Scientist: The target is a putative pre-16S rRNA nuclease from the Parcubacteria group: MRYLGIDYGRRRIGVAYSDEEGRIAFPDRVIAAGRDEAAIKEIVRLVSGAGAKEIVIGLPLGLDGKETEESGRVRAFARSLGQAAQLPVHLENEILTSRMATHVGVAKEMRDAASAAFILQSYLDKENRS

The starting antibody Fv, with heavy (HC) and light (LC) chains each numbered sequentially: VH: QVQLQESGPGLVKPSQTLSLTCTVSAYSISSGSEWNWIRQHPGKGLEWIGYIEGGGGTDYNPSLKSRVTISRDTSKNQFSLKLSSVTAADTAVYYCARGKTIPVPDSWGQGTTLTVSS VL: DIQMTQSPSSLSASVGDRVTITCRASQNVGIFVAWYQQKPGKVPKPLIYSTDRLFSGVPSRFSGSGSGTDFTLTISSLQPEDVATYFCHQYNDLPLTFGAGTKLELK

A model of the two together, with the target as the first chain:
Amino acid sequence: MRYLGIDYGRRRIGVAYSDEEGRIAFPDRVIAAGRDEAAIKEIVRLVSGAGAKEIVIGLPLGLDGKETEESGRVRAFARSLGQAAQLPVHLENEILTSRMATHVGVAKEMRDAASAAFILQSYLDKENRS
Amino acid sequence: QVQLQESGPGLVKPSQTLSLTCTVSAYSISSGSEWNWIRQHPGKGLEWIGYIEGGGGTDYNPSLKSRVTISRDTSKNQFSLKLSSVTAADTAVYYCARGKTIPVPDSWGQGTTLTVSS
Amino acid sequence: DIQMTQSPSSLSASVGDRVTITCRASQNVGIFVAWYQQKPGKVPKPLIYSTDRLFSGVPSRFSGSGSGTDFTLTISSLQPEDVATYFCHQYNDLPLTFGAGTKLELK
């Protein structure tokens, strides 16, 4: 497993990861968030257990495509996660309308994992086209 | 592909304020990136001046913080550097650069030379 | 501020040689080191991020290694187009800081 995808939220965090070749993203699970320190420790455990070498986290943008206060919170989390995991953390821009589309037909309890997979797949598609 | 272009006066007198502008094309400065100013002194290495985030938050090199302001004009897709009370020590090539990977400047402008001279 | 000390300051090598450039951080920076290539009269070009990850389009003869305080850039087989000044750069802490550079020339 090469990449781990994260959909960061205050209460819930969606997790996805890629195949070994970094081509296809799969939703994995939803973990409880709380304090950022606890969430980071759990993600580091998942990264280590999966043998992930790169992390991708969604950067939420408003409907106008601009950063918001939420974006700033995610940037701070991503920096702390990268330092704790000692891995690269890439931000992938995520527009609210794309997030809503990925939730259509998905059970409520799995929506964050589906969003994480979408975020990760979007990043991988760009990386593999370059 | 994002493109950055610096513009400014080239020559500034001591004690004046340097004002530089970076024009960004093919990418919105309000989106998820960090917009940096970095300078290179003659025959020396690189010095980070500071950045402005897509959301407008700024951070500055503590060695320059008292003299530096970085701002943006989102309607023109530009961000700017003001450096006050310049001296000959501020003579350098000034670059603007985007950091998309946290926080590694990965796309650079062509640079503009600033000379501080009487 | 974290100081980045490069060595050597300059280096001559022949086409095909293995070239090694080192960088030492004054404090632990984890893996958060990047390397830039700057050819005369050109802007810095990113080569490596996070110690050993190549930027897209960078030739595979470039590699990076290290962690903590000691970092290395290696060119496995020097090519004529690799004549440049190379800078290391830490992004663990603000302010972002750079090494003074290593000027690489052909023999």
């Amino acid at each position: 497993m090469r990449y781990l995808g994260i959909d960061y939220g205050r209460r819930r965090i969606g997790v996805a990861y890629s195949d070994e070749e970094g081509r296809i993203a799969f939703p994995d699970r939803v973990i409880a968030a709380g304090r950022d320190e606890a969430a980071i420790k759990e993600i580091v455990r998942l990264v280590s257990g999966a043998g992930a070498k790169e992390i991708v986290i969604g950067l939420p943008l408003g409907l106008d495509g601009k950063e918001t206060e939420e974006s700033g919170r995610v940037r701070a989390f991503a920096r702390s996660l990268g330092q704790a995991a000692q891995l690269p953390v890439h931000l992938e821009n995520e527009i609210l309308t794309s997030r809503m589309a990925t939730h259509v037909g998905v059970a409520k309890e799995m929506r964050d994992a589906a969003s994480a997979a979408f975020i990760l797949q979007s990043y991988l598609d760009k990386e593999n086209r370059s | 592909q994002v493109q950055l272009q610096e513009s400014g006066p080239g020559l500034v007198k001591p004690s004046q304020t340097l004002s530089l502008t970076c024009t960004v094309s093919a990418y919105s400065i309000s989106s998820g990136s960090e917009w940096n100013w970095i300078r290179q002194h003659p025959g020396k290495g690189l010095e980070w001046i500071g950045y402005i985030e897509g959301g407008g938050g700024t951070d500055y090199n503590p060695s320059l913080k008292s003299r530096v302001t970085i701002s943006r004009d989102t309607s023109k897709n530009q961000f700017s550097l003001k450096l006050s009370s310049v001296t000959a020590a501020d003579t350098a090539v000034y670059y603007c650069a985007r950091g998309k990977t946290i926080p590694v400047p990965d796309s650079w402008g062509q640079g503009t030379t600033l000379t501080v001279s009487s | 501020d974290i100081q980045m000390t490069q060595s050597p300051s300059s280096l001559s090598a022949s086409v095909g040689d293995r070239v090694t450039i080192t960088c030492r951080a004054s404090q632990n920076v984890g893996i958060f080191v990047a390397w830039y290539q700057q050819k005369p009269g050109k802007v810095p070009k990113p080569l490596i991020y996070s110690t050993d990850r190549l930027f897209s389009g960078v030739p595979s003869r470039f590699s990076g290694s290290g962690s903590g305080t000691d970092f290395t850039l290696t060119i496995s087989s020097l090519q004529p187009e690799d004549v440049a000044t190379y800078f290391c750069h830490q992004y663990n802490d603000l302010p972002l800081t750079f090494g003074a550079g290593t000027k690489l020339e052909l023999k």

Colleague: Every structure and binding outcome here is computed, not measured.

Scientist: The first mutant changes HC glycine 32 to valine. This CDR-H1 glycine grazes target Leu59, Glu67, Arg75 and Asn93. In what direction, if any, would binding move?

Colleague: Sharply downward, by prediction. No reliable bound arrangement emerges, perhaps because a branched side chain cannot fit where glycine does.

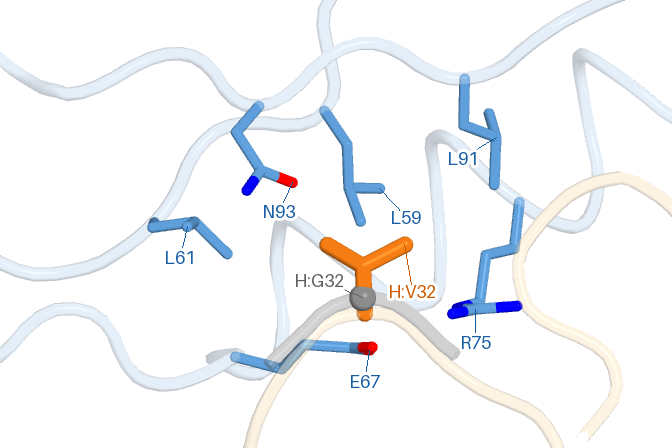
HC glycine 32 to valine near target Leu59, Glu67, Arg75 and Asn93, with the old side chain gray, the new orange and target residues blue. Dashes in these pictures mark polar contacts in a single prediction; a bond that most other predictions lack is treated as absent in the text.

Scientist: Evaluate HC glycine 32 to serine with HC serine 30 to threonine. Ser30 rests against target Lys66 and pairs backbones with Glu67.

Colleague: Predicted affinity decreases greatly, again without a trustworthy complex. Crowding at position 32 would explain both mutants, though the threonine may contribute.

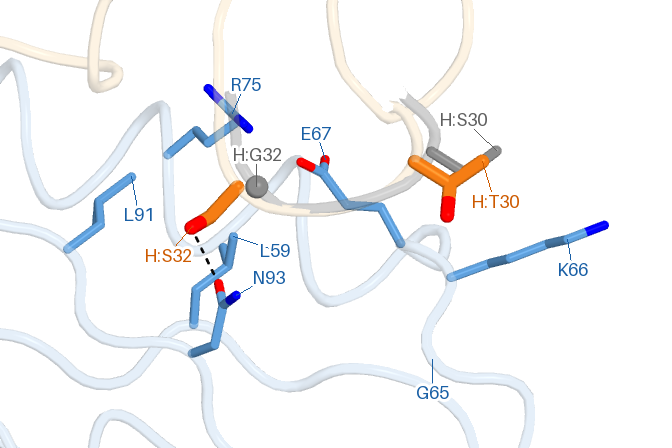
HC glycine 32 to serine and serine 30 to threonine, near target Lys66, Glu67 and Asn93.

Scientist: In CDR-L2, LC Arg53 forms a salt bridge with target Glu54, hydrogen-bonds to the Lys53 backbone and lies against Pro88. Is binding preserved, improved or reduced by arginine 53 to leucine?

Colleague: Reduced, in the prediction. Leucine only leans on Glu54. Losing both polar links probably outweighs the hydrogen bonds that appear elsewhere.

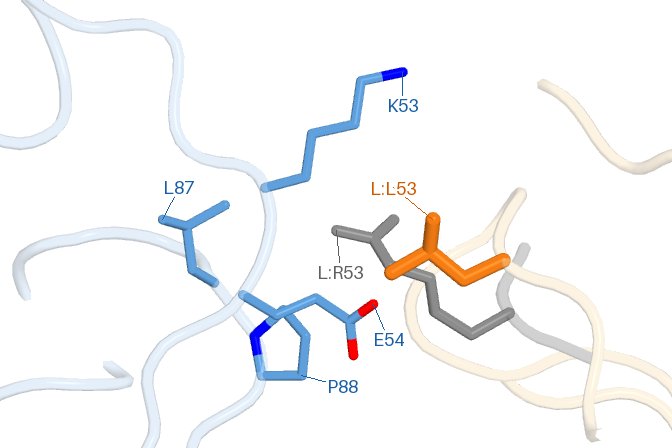
LC arginine 53 to leucine, near target Lys53, Glu54 and Pro88.

Scientist: LC Tyr91, in CDR-L3, just brushes target Arg79. True or false: tyrosine 91 to histidine changes binding very little.

Colleague: False; predicted binding improves, and this becomes the baseline. Histidine makes no lasting target contact, so the benefit may be indirect. HC Thr101 gains a hydrogen bond to target His90, HC Ile102 a backbone pairing with Val89, and LC Tyr49 a hydrogen bond to Glu54. All three also appear in the previous mutant, however, so they cannot be the whole explanation.

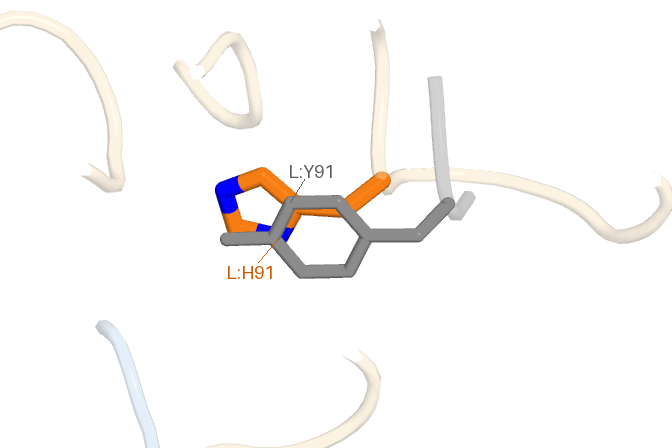
LC tyrosine 91 to histidine, with no target residue close enough to draw.

Scientist: In this baseline, the HC Gly32 backbone hydrogen-bonds to target Asn93, and HC Glu53 in CDR-H2 lies against Arg75. Which way does binding move with glycine 32 to serine plus glutamate 53 to glutamine?

Colleague: The prediction moves far downward. Serine contacts Leu59 and bonds to Asn93, but glutamine hardly reaches Arg75, and backbone bonds elsewhere to target Arg75, Val89 and Gln83 disappear. Both a displaced loop and the lost negative charge could matter.

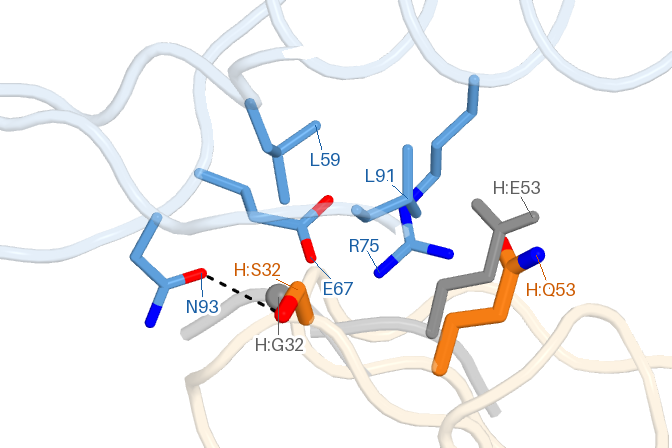
HC glycine 32 to serine and glutamate 53 to glutamine, near target Leu59, Arg75 and Asn93.

Scientist: LC Phe32, in CDR-L1, sits against target Gln86 and Leu87. What does phenylalanine 32 to tyrosine do to affinity?

Colleague: Computed affinity decreases. Tyrosine keeps that packing and adds hydrogen bonds to the target backbone at Gly82 and Leu87, so the contacts don't explain the drop. Burying a hydroxyl may cost more than those bonds repay.

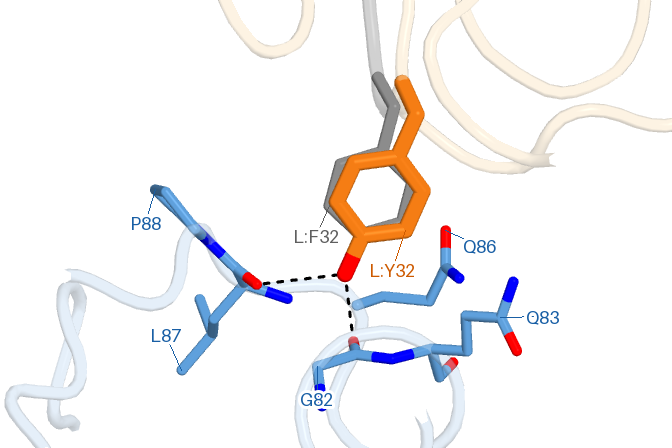
LC phenylalanine 32 to tyrosine, near target Gly82, Gln86 and Leu87.

Scientist: LC Ile31 presses on target Gln86 and bonds to it through its backbone, while LC Asn92 bonds to Gln83 through backbone and side chain. Do isoleucine 31 to threonine and asparagine 92 to serine preserve, improve or reduce binding?

Colleague: They reduce predicted binding. Both backbone bonds survive, but threonine trades packing for another hydrogen bond to Gln86, and serine loses the side-chain bond to Gln83. Either smaller residue could be responsible.

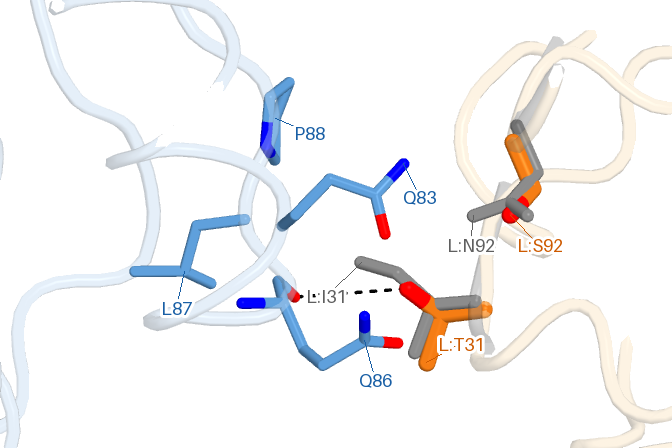
LC isoleucine 31 to threonine and asparagine 92 to serine, near target Gln83 and Gln86.

Scientist: Neither HC Gly57 in CDR-H2 nor LC Asp93 in CDR-L3 holds a target contact. True or false: glycine 57 to serine with aspartate 93 to serine makes little difference.

Colleague: False; modelled binding improves, and both join the baseline. Neither serine engages the target, but HC Glu53 gains a salt bridge with target Arg75, and the HC Ser31 backbone bonds to Asn93. The loops may settle differently, though neither substitution can be credited alone.

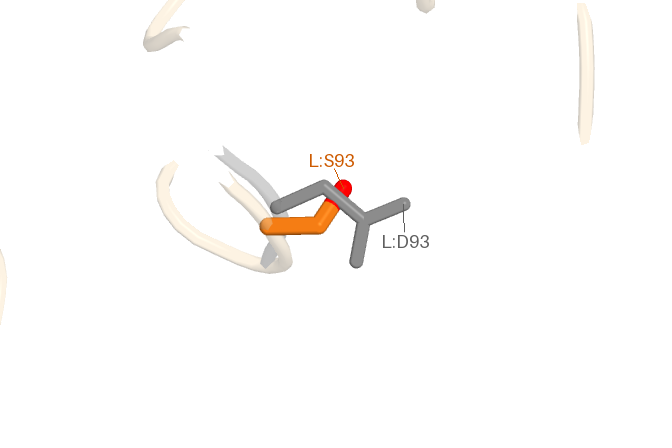
LC aspartate 93 to serine, with no target residue near enough to show.

Scientist: HC Ile102, in CDR-H3, nestles against target Ala78, Arg79 and Leu91 and pairs backbones with Val89. Where does binding go with isoleucine 102 to valine, plus LC isoleucine 31 to histidine at the Gln86 contact?

Colleague: Steeply downward, as predicted. Valine retains only the Leu91 contact, and histidine keeps the backbone bond to Gln86 without the packing. Poorer nonpolar fit at either site or both is the likely cause.

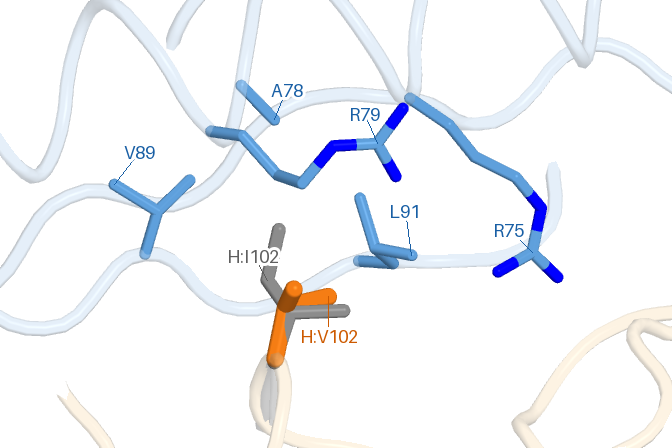
HC isoleucine 102 to valine, near target Ala78, Arg79, Val89 and Leu91.

Scientist: Evaluate LC arginine 53 to histidine. The arginine currently bonds to the target Lys53 backbone and touches Pro88.

Colleague: Predicted affinity decreases, although histidine keeps both contacts and adds packing with Met1 and Glu54. Since leucine also fares worse, a long, positively charged side chain may suit the neighborhood of Glu54, even without a steady salt bridge.

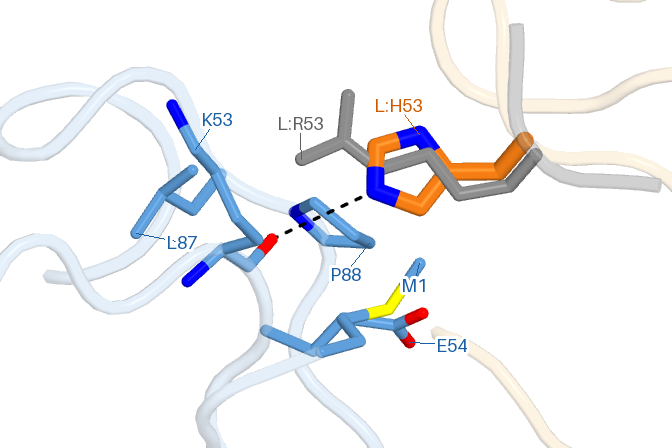
LC arginine 53 to histidine, near target Met1, Lys53, Glu54 and Pro88.

Scientist: HC Ser31 hydrogen-bonds to target Asn93 and the Gly65 backbone, while HC Glu34 skims Arg75. Is binding preserved, improved or reduced by serine 31 to glycine with glutamate 34 to isoleucine?

Colleague: Reduced, according to the prediction. Glycine loses both bonds, isoleucine still only skims Arg75, and backbone bonds elsewhere to target Glu67 and Val89 go. A looser CDR-H1 or the loss of an acid near arginine could account for it.

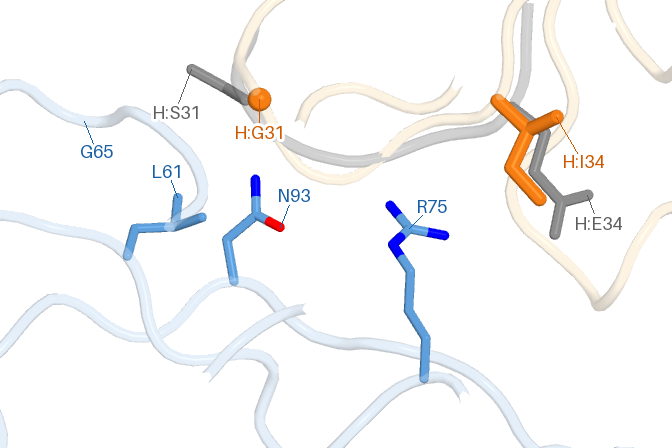
HC serine 31 to glycine and glutamate 34 to isoleucine, near target Gly65, Arg75 and Asn93.

Scientist: The LC framework residue Tyr49 hydrogen-bonds to target Glu54 and lies against it, Pro88 and His90. True or false: tyrosine 49 to leucine barely changes binding.

Colleague: True, in the prediction, and the baseline keeps tyrosine. Leucine touches only Pro88, which suggests that the ring's other contacts add little overall.

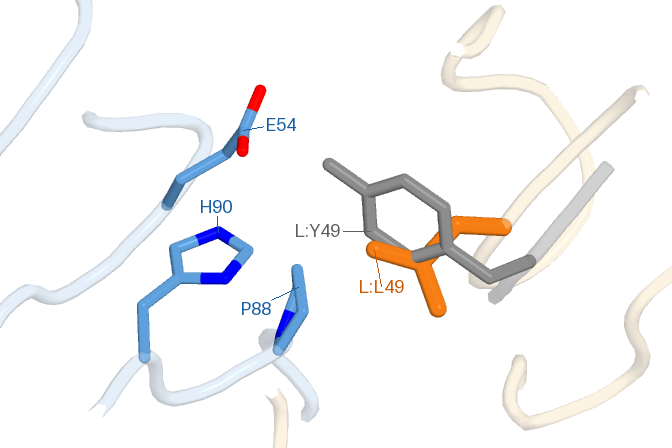
LC tyrosine 49 to leucine, near target Glu54, Pro88 and His90.

Scientist: HC Pro103, in CDR-H3, has no persistent target contact. In what direction, if any, does proline 103 to asparagine move binding?

Colleague: Upward, by prediction, making this the baseline. Asparagine hydrogen-bonds to target Arg79, which also gains a salt bridge from HC Glu34 and a hydrogen bond from HC Tyr51. HC Lys100 forms a salt bridge with target Glu127, while HC Ser31 lets go of Gly65. The polar side chain may help, as may freeing the backbone from proline's ring.

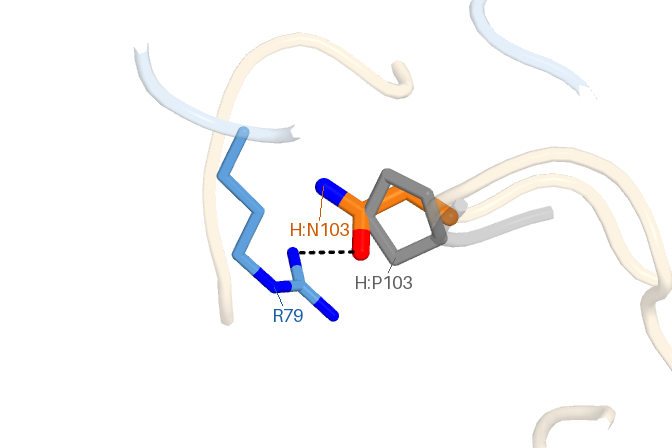
HC proline 103 to asparagine, beside target Arg79.

Scientist: Evaluate HC tyrosine 51 to lysine with HC lysine 100 to asparagine. Tyr51 has that bond to target Arg79, and Lys100 pairs backbones with Leu91 besides bridging to Glu127.

Colleague: There is no discernible effect on predicted affinity, so the baseline stands. Lys51 has no stable contact, and HC Glu34 and Asn103 release Arg79. Asn100 loses the salt bridge but keeps the backbone pairing and adds a bond to the Leu91 backbone, while HC Ser31 regains Gly65. Either these gains compensate or the lost links are worth little.

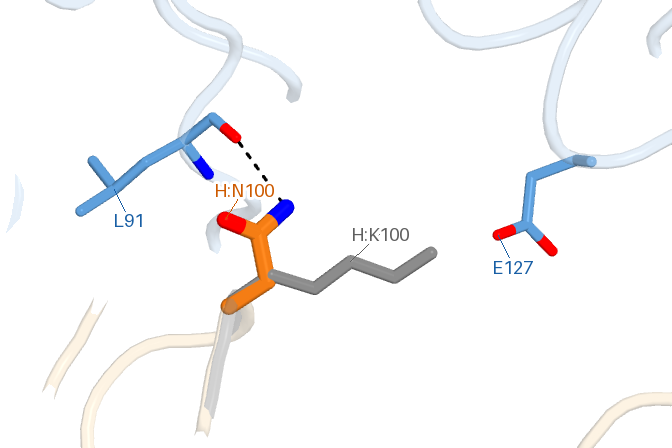
HC lysine 100 to asparagine, near target Leu91 and Glu127.

Scientist: The HC Ser31 backbone bonds to target Asn93, and LC Ser50 in CDR-L2 touches Pro88. Do serine 31 to leucine and serine 50 to methionine preserve, improve or reduce binding?

Colleague: Predicted binding is greatly reduced. Leucine lies against Leu61 and Asn93, with the backbone bond passing to HC Gly32, and methionine contacts Leu87 and Pro88. LC Arg53 regains its salt bridge, but HC Ile102 loses its packing on Val89. The added bulk at either site may disturb the fit.

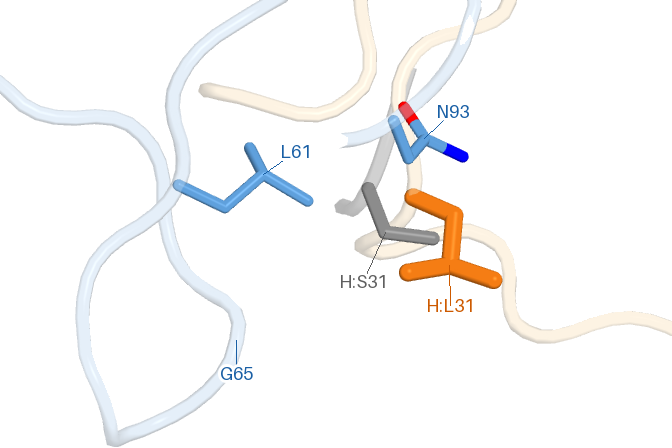
HC serine 31 to leucine, near target Leu61, Gly65 and Asn93.

Scientist: Which design is best overall?

Colleague: The one combining LC tyrosine 91 to histidine, LC aspartate 93 to serine, HC glycine 57 to serine and HC proline 103 to asparagine. Its interface is confidently modelled, and it is predicted to bind far better than the start: VH: QVQLQESGPGLVKPSQTLSLTCTVSAYSISSGSEWNWIRQHPGKGLEWIGYIEGGGSTDYNPSLKSRVTISRDTSKNQFSLKLSSVTAADTAVYYCARGKTINVPDSWGQGTTLTVSS VL: DIQMTQSPSSLSASVGDRVTITCRASQNVGIFVAWYQQKPGKVPKPLIYSTDRLFSGVPSRFSGSGSGTDFTLTISSLQPEDVATYFCHQHNSLPLTFGAGTKLELK

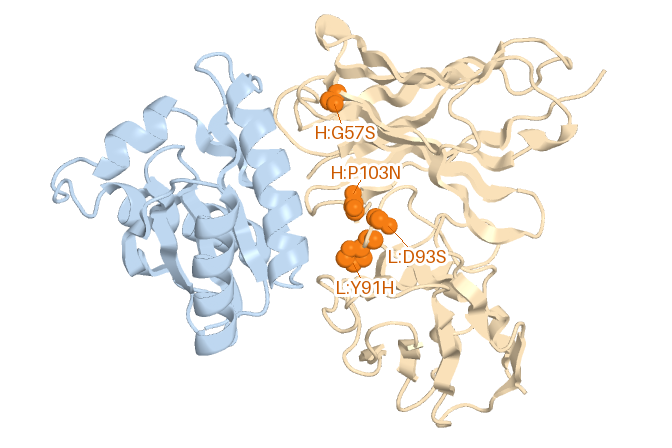
The final complex, with the target pale blue, the binder pale orange and side chains that differ from the start as orange spheres.

Scientist: What does this target want from a binder?

Colleague: The predictions favor a close backbone fit from CDR-H1 against target Glu67, Arg75 and Asn93, with glycine at HC 32 and serine at HC 31. They also favor CDR-H3 pairing backbones with Val89 and Leu91, with isoleucine at HC 102 filling the space beside Ala78. Target Arg75 and Arg79 seem to suit acids at HC 34 and 53 and asparagine at HC 103, though the Arg79 bonds appear replaceable.

On the LC, they favor nonpolar Ile31 and Phe32 against target Gln86 and Leu87, Asn92 against Gln83, small Ser50 by Pro88, and Arg53 near Glu54. Away from direct contact, they favor LC His91 and the pair of HC Ser57 and LC Ser93, while LC 49 tolerates leucine. Several of these preferences rest on paired substitutions and are less certain.

The predictions argue against adding a side chain at HC 32, trimming the nonpolar contacts, replacing LC Arg53 with leucine or histidine, and assuming that extra hydrogen bonds or bulk will help.